Scientist: How does an antibody grip a helical surface where acidic and basic side chains crowd together among aromatic ones? That is the problem posed by this OmpH family outer membrane protein from Bacteroidota.

The target sequence: MKRTLTIALFAVGVGFAQKVGFVDSQAILDRMPEYKAAEQEIERLTQQWQKEIDDLYARVEQLFQQYREQEPLMSPDMKRRKQDEIEAEERKARELQRKRFGPNGDLFKQREEKMKPILDRLQQAIQAAAQEKKFALVLDRSAGGVVLYGESAYDLTDAVAAKLGLK

The starting antibody Fv: VH: QVQLVQSGAEVKKPGASVKVSCKASGYSFLLLDAHWVRQAPGQGLEWMGEISPLSGDTNYNEKFNTRVTMTRDTSTSTVYMELSSLRSEDTAVYYCVLQTKRLLVPRIEYWGQGTTVTVSS VL: DIQLTQSPSFLSASVGDRVTITCSASTSVYYVEWYQQKPGKAPKLLIYTTSNLASGVPSRFSGSGSGTEFTLTISSLQPEDFATYYCHQSLFVEQTFGQGTKLEIK

Computed backbone of the complex, before any changes:
């Protein structure tokens, strides 16, 4: 008697469509009080550090102006010592600028430190909203070119904002 | 009244190096930062790096860090940019720029006339 | 790294139009500069420290913005304003230009 071999293994997975949603993460961040507070503090530190560095460069300019005024009366050895002093003061300014604003500098570290708990909280809210509404995947619309079209029924932005208690 | 005069056009083969000079007038260039900015044909502006004419300290764009060297000669009021291991995509106009070092004061800015570097086999 | 993204990349407009070009930074910056470049010429500084006109720049040019969003506005286009425009930041040691906005005659 004939026996029919049934092959059902691979077709099952294709028959179950998964819901894909999207979120505007920047729009949510802009509504979070702690994000606004972090941005304000980062701006305050930036302004403070810019002034600190500019004050050092102002000192370099002052020393250079004094050198130019006094140069005609200086010996070669006096000129060299004054030039070395001015160069050393400029290096202080440039070293501080690199420390504050350079790659992996103080500003970068402050942004990472302040943003991590905020982004973790946002991620948790996205996950909670997606699980509640049975979405399998959530794309970030604020990242350019990732979401080109989406129906409003698949927009989780307000649901995530509600999870965060935002108005 | 700072004037910047760059060296003339260069034609190079792939793998060669080019050194572009930029001569500034007067003492005032020591108080300014010197930058190099290039522009490939039909493309935008690309910052290559900076040098302080006063101290000689440099900062390079990471893209060029292994191939660019910037130097200065305070006695001739000249800054230099050398780009090694040239490729066809290095074909561009190379500008030197002098700028105020301080960020919170009125900008002083002077541009050289540009130096065309053509890299072709 | 700070990235500057200009919008739009191309703009077609008529003499007399009001034009706005935006510059979005990937992280907060203190100020931006705006440059104008005509074919075959070195760039020319228009705006420094976000909103200050460079010497000799007509008052129809203005700049504004803070944080991550900055704008260049031309209140009434003139024939000589058809050019490519770049935003630029120098807060960090490594400096950055936007990709440019080409402003063409309609």
């Amino acid at each position: 008697m004939k026996r029919t071999l049934t092959i059902a293994l691979f077709a099952v997975g294709v028959g179950f469509a998964q819901k894909v949603g999207f979120v505007d993460s920047q729009a949510i961040l802009d509504r979070m009080p702690e994000y606004k507070a972090a941005e304000q503090e980062i701006e305050r530190l930036t302004q403070q550090w810019q002034k600190e560095i500019d004050d050092l460069y102002a000192r370099v300019e002052q020393l250079f102006q004094q050198y130019r005024e006094q140069e005609p009366l200086m010996s070669p050895d006096m000129k060299r010592r004054k030039q070395d002093e001015i160069e050393a003061e400029e290096r202080k300014a440039r070293e501080l600028q690199r420390k504050r604003f350079g790659p992996n500098g103080d500003l970068f570290k402050q942004r990472e430190e302040k943003m991590k708990p905020i982004l973790d909280r946002l991620q948790q809210a996205i996950q909670a909203a997606a699980q509640e509404k049975k979405f399998a995947l959530v794309l970030d619309r604020s990242a350019g070119g990732v979401v080109l079209y989406g129906e409003s029924a698949y927009d989780l932005t307000d649901a995530v904002a509600a999870k965060l208690g935002l108005k | 009244q700072v004037q910047l005069v760059q060296s003339g056009a260069e034609v190079k083969k792939p793998g060669a190096s080019v050194k572009v000079s930029c001569k500034a007038s007067g003492y005032s260039f020591l108080l300014l930062d010197a930058h190099w900015v290039r522009q490939a044909p039909g493309q935008g502006l690309e910052w290559m790096g900076e040098i302080s004419p006063l101290s000689g300290d440099t900062n390079y764009n990471e893209k060029f860090n292994t191939r660019v060297t910037m130097t200065r000669d305070t006695s001739t009021s000249t800054v230099y940019m050398e780009l090694s291991s040239l490729r066809s995509e290095d074909t561009a106009v190379y500008y030197c720029v002098l700028q105020t070092k301080r960020l919170l004061v009125p900008r002083i800015e002077y541009w050289g006339q540009g130096t065309t570097v053509t890299v072709s086999s | 790294d700070i990235q500057l993204t200009q919008s739009p990349s191309f703009l077609s407009a008529s003499v007399g139009d009001r034009v706005t070009i935006t510059c979005s930074a990937s992280t907060s910056v203190y100020y931006v500069e705006w440059y104008q470049q005509k074919p075959g010429k070195a760039p020319k500084l228009l705006i420094y420290t976000t909103s200050n006109l460079a010497s000799g720049v007509p008052s129809r040019f203005s700049g504004s913005g803070s944080g991550t969003e900055f704008t260049l506005t031309i209140s009434s286009l003139q024939p000589e304003d058809f050019a490519t425009y770049y935003c630029h930041q120098s807060l960090f040691v490594e400096q950055t230009f936007g990709q440019g906005t080409k402003l063409e005659i309609k």

Colleague: Every structure and outcome here is computed, and none is measured. Numbering is sequential along each chain. Antibody residues carry VH or VL, and unlabelled residues are the target's. Each variant is compared with the parent, the best design so far.

Scientist: What do VH S55N and N59P do?

Colleague: This variant is predicted to bind much more weakly. In CDR-H2 of the parent, VH Ser55 hydrogen-bonds to Glu90 and VH Asn59 to Arg98. Proline cannot replace that polar side chain and may strain the backbone, but the variant's placement is too uncertain to show either edit's effect.

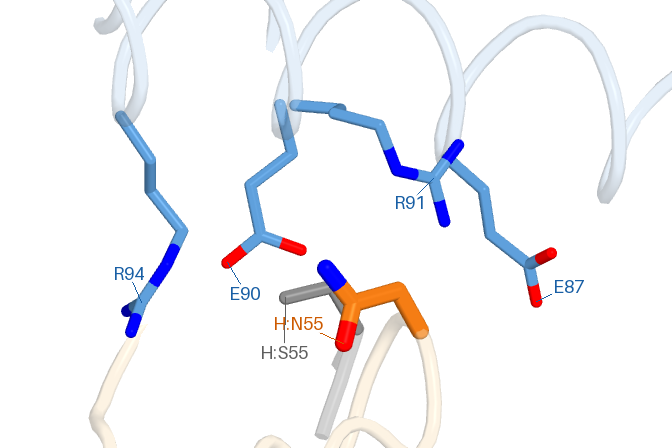
VH S55N near Glu90 and Arg91, with the old side chain gray, the new one orange and target residues blue. These views use one predicted model apiece and draw its polar contacts as dashes; the text goes by what most predictions agree on, which may be fewer bonds.

Scientist: And VH S52N with R102I?

Colleague: They are predicted to weaken binding. VH Asn52 keeps serine's hydrogen bond to Glu90. In CDR-H3, VH Ile102 still touches Asp54 and Tyr57 but loses arginine's contact with Ala58 and salt bridge to Glu61. The antibody shifts, and CDR-H2 loses its bridges to Arg91 and Arg94, so the cost may be spread across the interface.

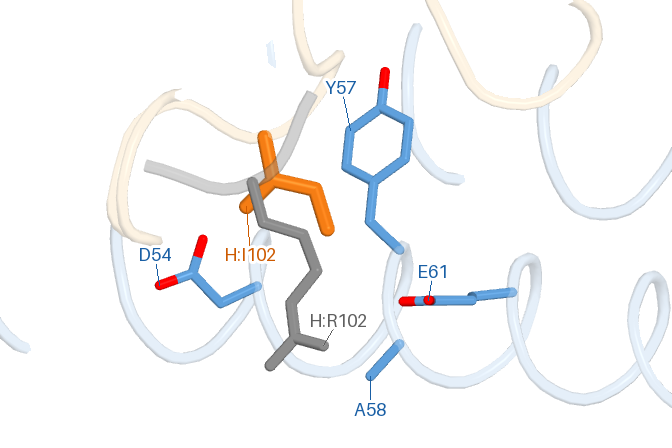
VH R102I beside Asp54, Tyr57, Ala58 and Glu61.

Scientist: What about VH D57K and N59Y?

Colleague: That is expected to be a much weaker binder, with no reliable placement. VH Asp57 normally pairs with Arg91, which lysine would probably repel. Tyrosine also replaces the amide that bonds to Arg98, so either edit could contribute.

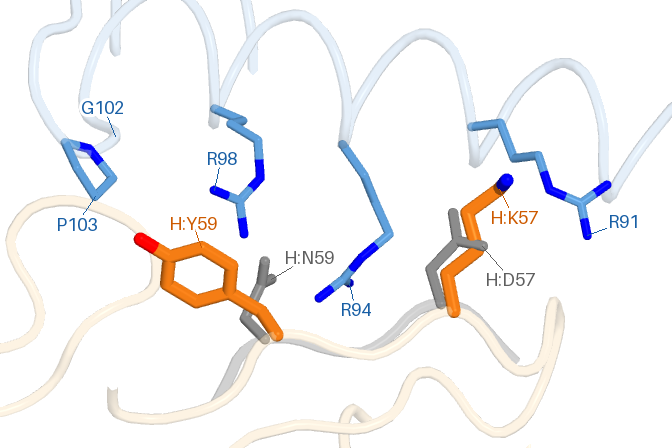
VH D57K and N59Y laid onto the parent's pose, near Arg91, Arg94 and Arg98.

Scientist: Suppose the edits are VH D57G and K101R?

Colleague: The pair is predicted to weaken binding greatly. VH Arg101 reproduces lysine's packing on Tyr57 and salt bridge to Glu90, but glycine gives up the bridge to Arg91. The pose moves, and VH Leu103 loses its backbone hydrogen bond to Asp54. The missing acid is a plausible cause, though it is not isolated.

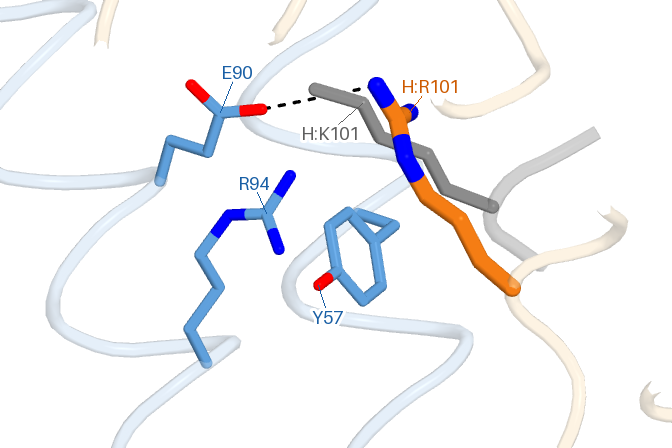
VH K101R among Tyr57, Glu90 and Arg94.

Scientist: How do VH D57E and VL L91R fare?

Colleague: The variant is predicted to bind more weakly. VH Glu57 reaches both Arg91 and Arg94. In CDR-L3, VL Arg91 stays on Phe101 and trades leucine's Gln50 contact for Thr46 and a backbone bond to Gln97. Meanwhile VH Arg102 loses its bridge to Glu61, which may offset those gains.

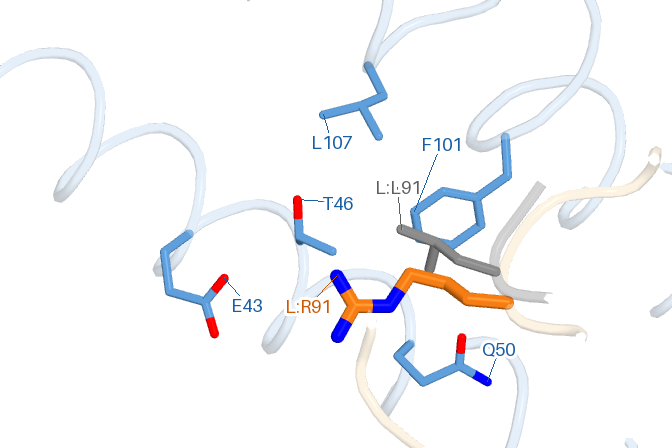
VL L91R near Thr46, Gln50 and Phe101.

Scientist: What does VH L54R do alone?

Colleague: It is expected to make a much weaker binder, whose position is uncertain. VH Leu54 rests against Ile86 and Glu90. Despite the acids nearby, this spot seems to suit a compact hydrophobic side chain better than a long, charged one.

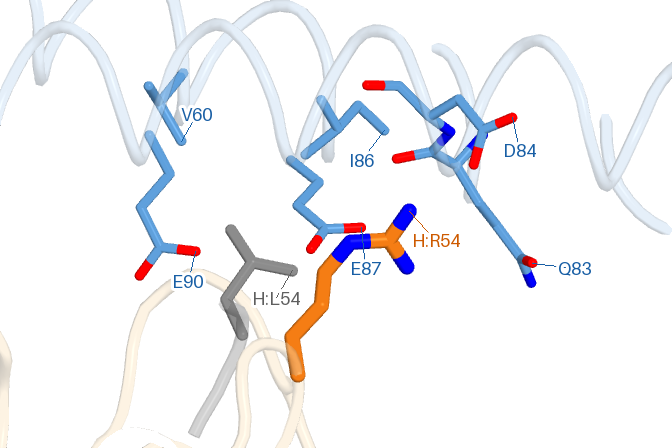
VH L54R near Ile86, Glu87 and Glu90.

Scientist: And VH L103V?

Colleague: It is predicted to weaken binding. The backbone hydrogen bond at this position moves from Asp54 to Gln97 as the antibody shifts. Neighbouring VH Leu104 loses its own bond to Asp54 and its packing on Lys51 and Asp54. Valine branches close to the backbone, which may disturb the loop's fit.

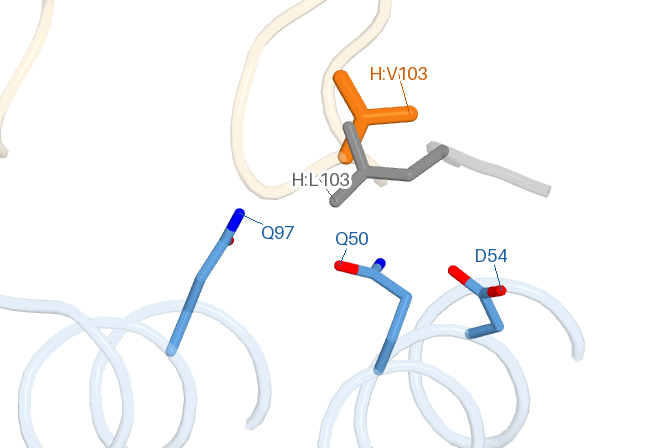
VH L103V with Gln50, Asp54 and Gln97.

Scientist: What happens with VH D57A and L103I?

Colleague: That variant is predicted to bind far more weakly. Alanine cannot pair with Arg91. VH Ile103 finds Phe101, but neither it nor VH Leu104 keeps the backbone bond to Asp54. Two polar anchors go together, so their costs cannot be separated.

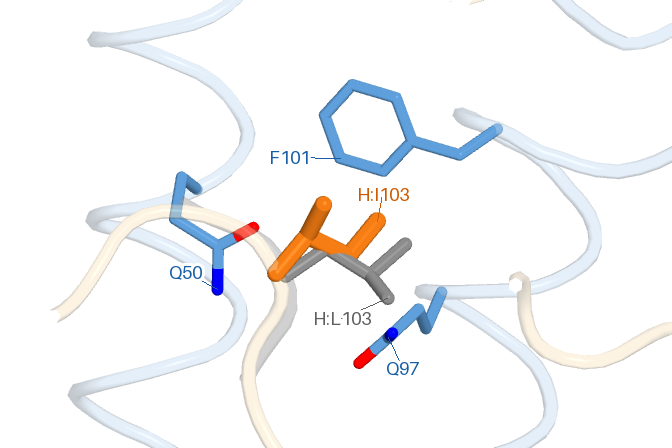
VH L103I near Gln50, Gln97 and Phe101, with the parent laid onto the new pose.

Scientist: How about VH L103A with VL V93Y?

Colleague: It is expected to be a weaker binder. VH Ala103 keeps the backbone bond to Asp54, adds one to Gln97 and touches Gln50 and Ile53. VL Tyr93 lies against Gln97, whereas valine met Arg98. However, VH Leu104 again loses its bond to Asp54 and VH Arg102 its bridge to Glu61, which may matter more.

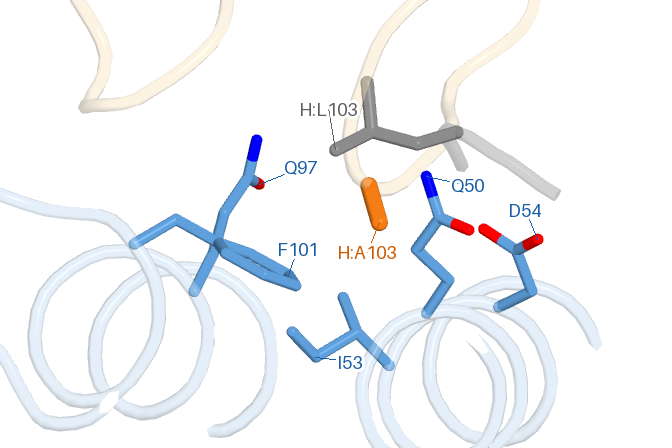
VH L103A near Gln50, Ile53, Asp54 and Gln97, with the parent laid onto the new pose.

Scientist: What comes of VH E50D and S52K?

Colleague: They are predicted to weaken binding sharply, and no dependable pose emerges. VH Glu50 pairs with Arg94, and VH Ser52 bonds to Glu90. The shorter acid might fall short, or lysine might crowd the space and repel Arg94.

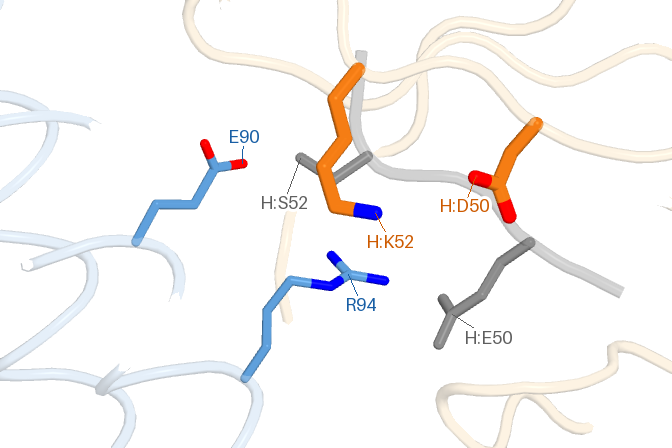
VH E50D and S52K beside Glu90 and Arg94.

Scientist: And VH L54K with R102L?

Colleague: This is expected to be a far weaker binder, also without a trustworthy placement. A positive charge again replaces the leucine against Ile86, while VH Leu102 has no charge to offer Glu61. Both are plausible liabilities.

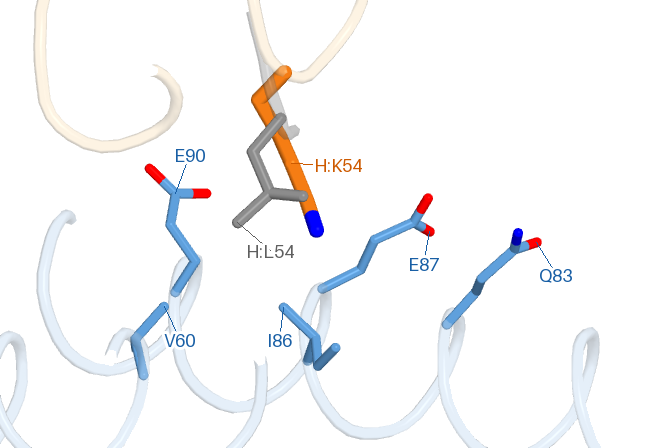
VH L54K near Ile86, Glu87 and Glu90.

Scientist: What if VH R102L comes with VH L30E?

Colleague: The variant is predicted to bind much more weakly, and its contacts are unresolved. In CDR-H1, VH Leu30 normally lies against Phe64, probably a poor neighbour for a carboxylate. The arginine that pairs with Glu61 is gone too, so neither edit can take the blame alone.

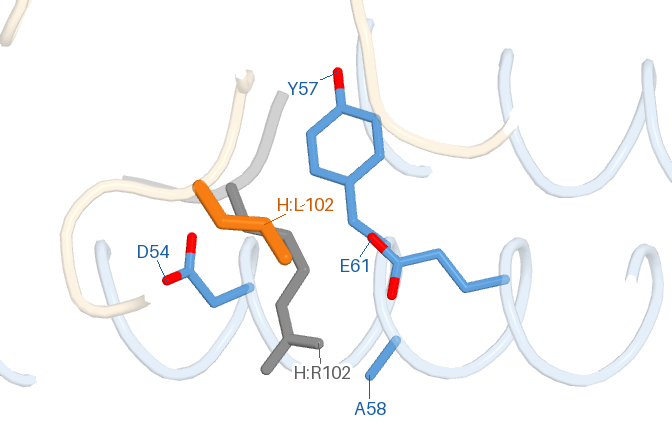
VH R102L laid onto the parent's pose, near Asp54, Tyr57 and Glu61.

Scientist: What does VH K101N do?

Colleague: It is predicted to leave binding about the same, so the parent stays. Asparagine keeps the Tyr57 contact. It loses lysine's salt bridge to Glu90 but also its closeness to positively charged Arg94, and the two effects may cancel.

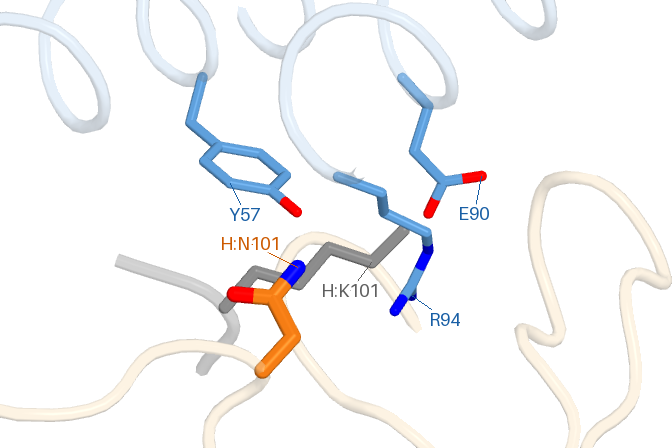
VH K101N among Tyr57, Glu90 and Arg94.

Scientist: And VH S55T?

Colleague: It is predicted to strengthen binding, and this variant becomes the parent. Serine's hydrogen bonds to Glu90 give way to packing against Glu87, Glu90 and Arg91, plus a backbone bond to Arg91. The extra methyl group probably fits against the carbon stems of those charged side chains. Farther away, VL Ile2 gains Phe108 and VL Ser28 bonds to Glu39.

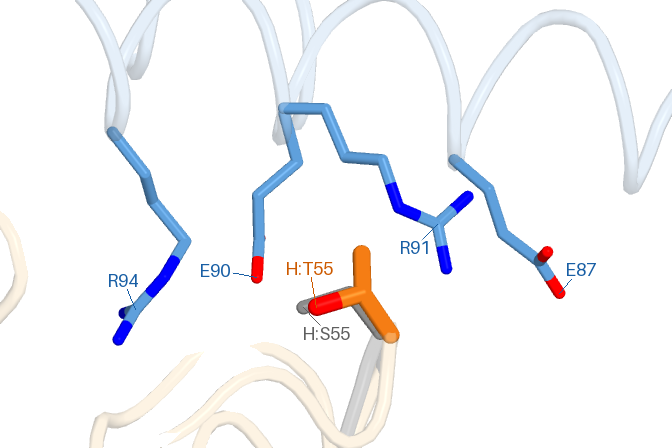
VH S55T with Glu87, Glu90, Arg91 and Arg94.

Scientist: On that parent, what do VH L103K and E109D do?

Colleague: The variant is predicted to bind more tightly, and both edits are carried forward. In this parent, VH Leu103 packs against Gln50, Ile53, Gln97 and Phe101, with backbone bonds to Gln50 and Asp54. Lysine retains only the Gln50 packing and the Asp54 bond, and position 109 of VH makes no lasting target contact with either acid. VH Leu54, Asp57 and Arg102 gain packing, but VH Glu50 loses its bridge to Arg94. These contacts do not clearly explain the gain, and neither edit can be credited alone.

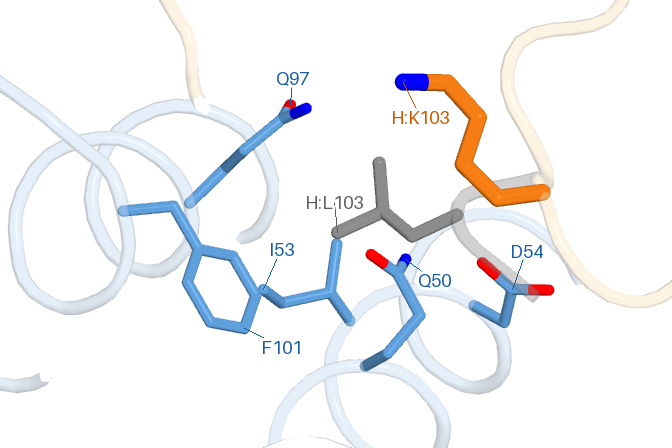
VH L103K near Gln50, Ile53, Asp54, Gln97 and Phe101.

Scientist: What about VH L30Y and VL Y31L?

Colleague: Binding is expected to be about unchanged, so neither is kept. VH Tyr30 meets Phe64 as leucine does. VL Leu31 gives up tyrosine's hydrogen bond to Gln50, while the bridge from VH Glu50 to Arg94 returns, perhaps compensating.

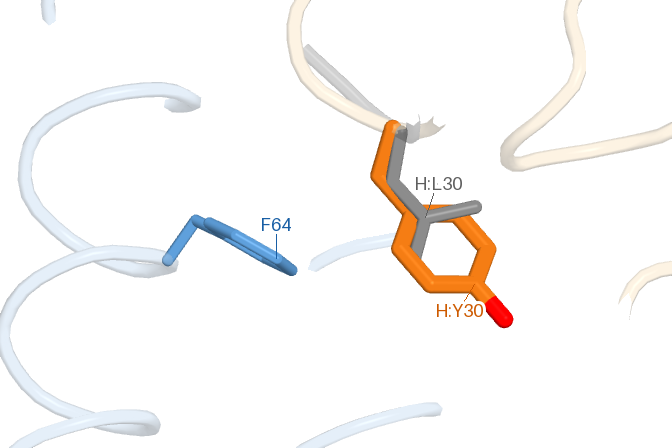
VH L30Y beside Phe64.

Scientist: And VH L30M?

Colleague: It is predicted to make no real difference, and the parent stands. Methionine also lies against Phe64, suggesting that this spot accepts several hydrophobic shapes.

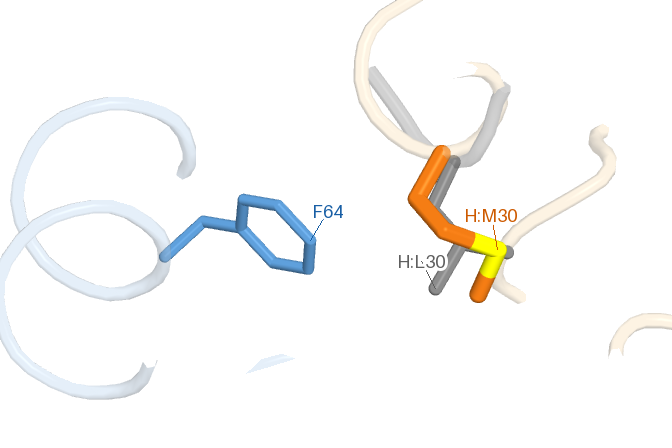
VH L30M beside Phe64.

Scientist: Which design is best overall?

Colleague: The one carrying VH S55T, L103K and E109D. It is expected to be a much stronger binder than the starting antibody, and its interface is modelled with confidence.

Its sequence: VH: QVQLVQSGAEVKKPGASVKVSCKASGYSFLLLDAHWVRQAPGQGLEWMGEISPLTGDTNYNEKFNTRVTMTRDTSTSTVYMELSSLRSEDTAVYYCVLQTKRKLVPRIDYWGQGTTVTVSS VL: DIQLTQSPSFLSASVGDRVTITCSASTSVYYVEWYQQKPGKAPKLLIYTTSNLASGVPSRFSGSGSGTEFTLTISSLQPEDFATYYCHQSLFVEQTFGQGTKLEIK

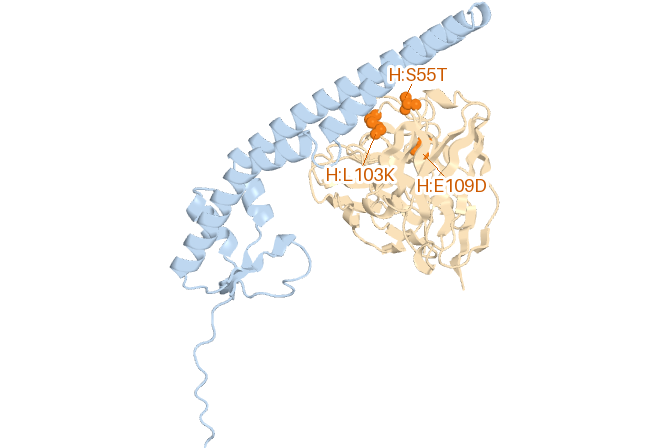
The whole final complex, with the target pale blue, the antibody pale orange and side chains that differ from the start as orange spheres.

Scientist: So what does this target want from a binder?

Colleague: The predictions favor a CDR-H2 with leucine at VH 54 against Ile86, threonine at VH 55 against Glu87, Glu90 and Arg91, and serine at VH 52 bonding to Glu90. Acids face the arginines, with VH Asp57 at Arg91 and VH Asp33 at Arg94, while VH Asn59 bonds to Arg98.

In CDR-H3, they favor VH Arg102 reaching Glu61, and the backbones of VH Lys103 and Leu104 holding Asp54. Hydrophobic side chains cover the aromatic patches: VH 30 and 31 at Phe64, and VL 91 to 93 around Phe101, Leu107 and Phe108. VH 30 tolerates methionine or tyrosine, and VH 101 tolerates asparagine.

They disfavor a positive charge at VH 54, valine at VH 103, and changes that pull VH Leu104 off Asp54. Removing the acid at VH 57 or the arginine at VH 102 also looks risky, though that evidence comes only from paired edits.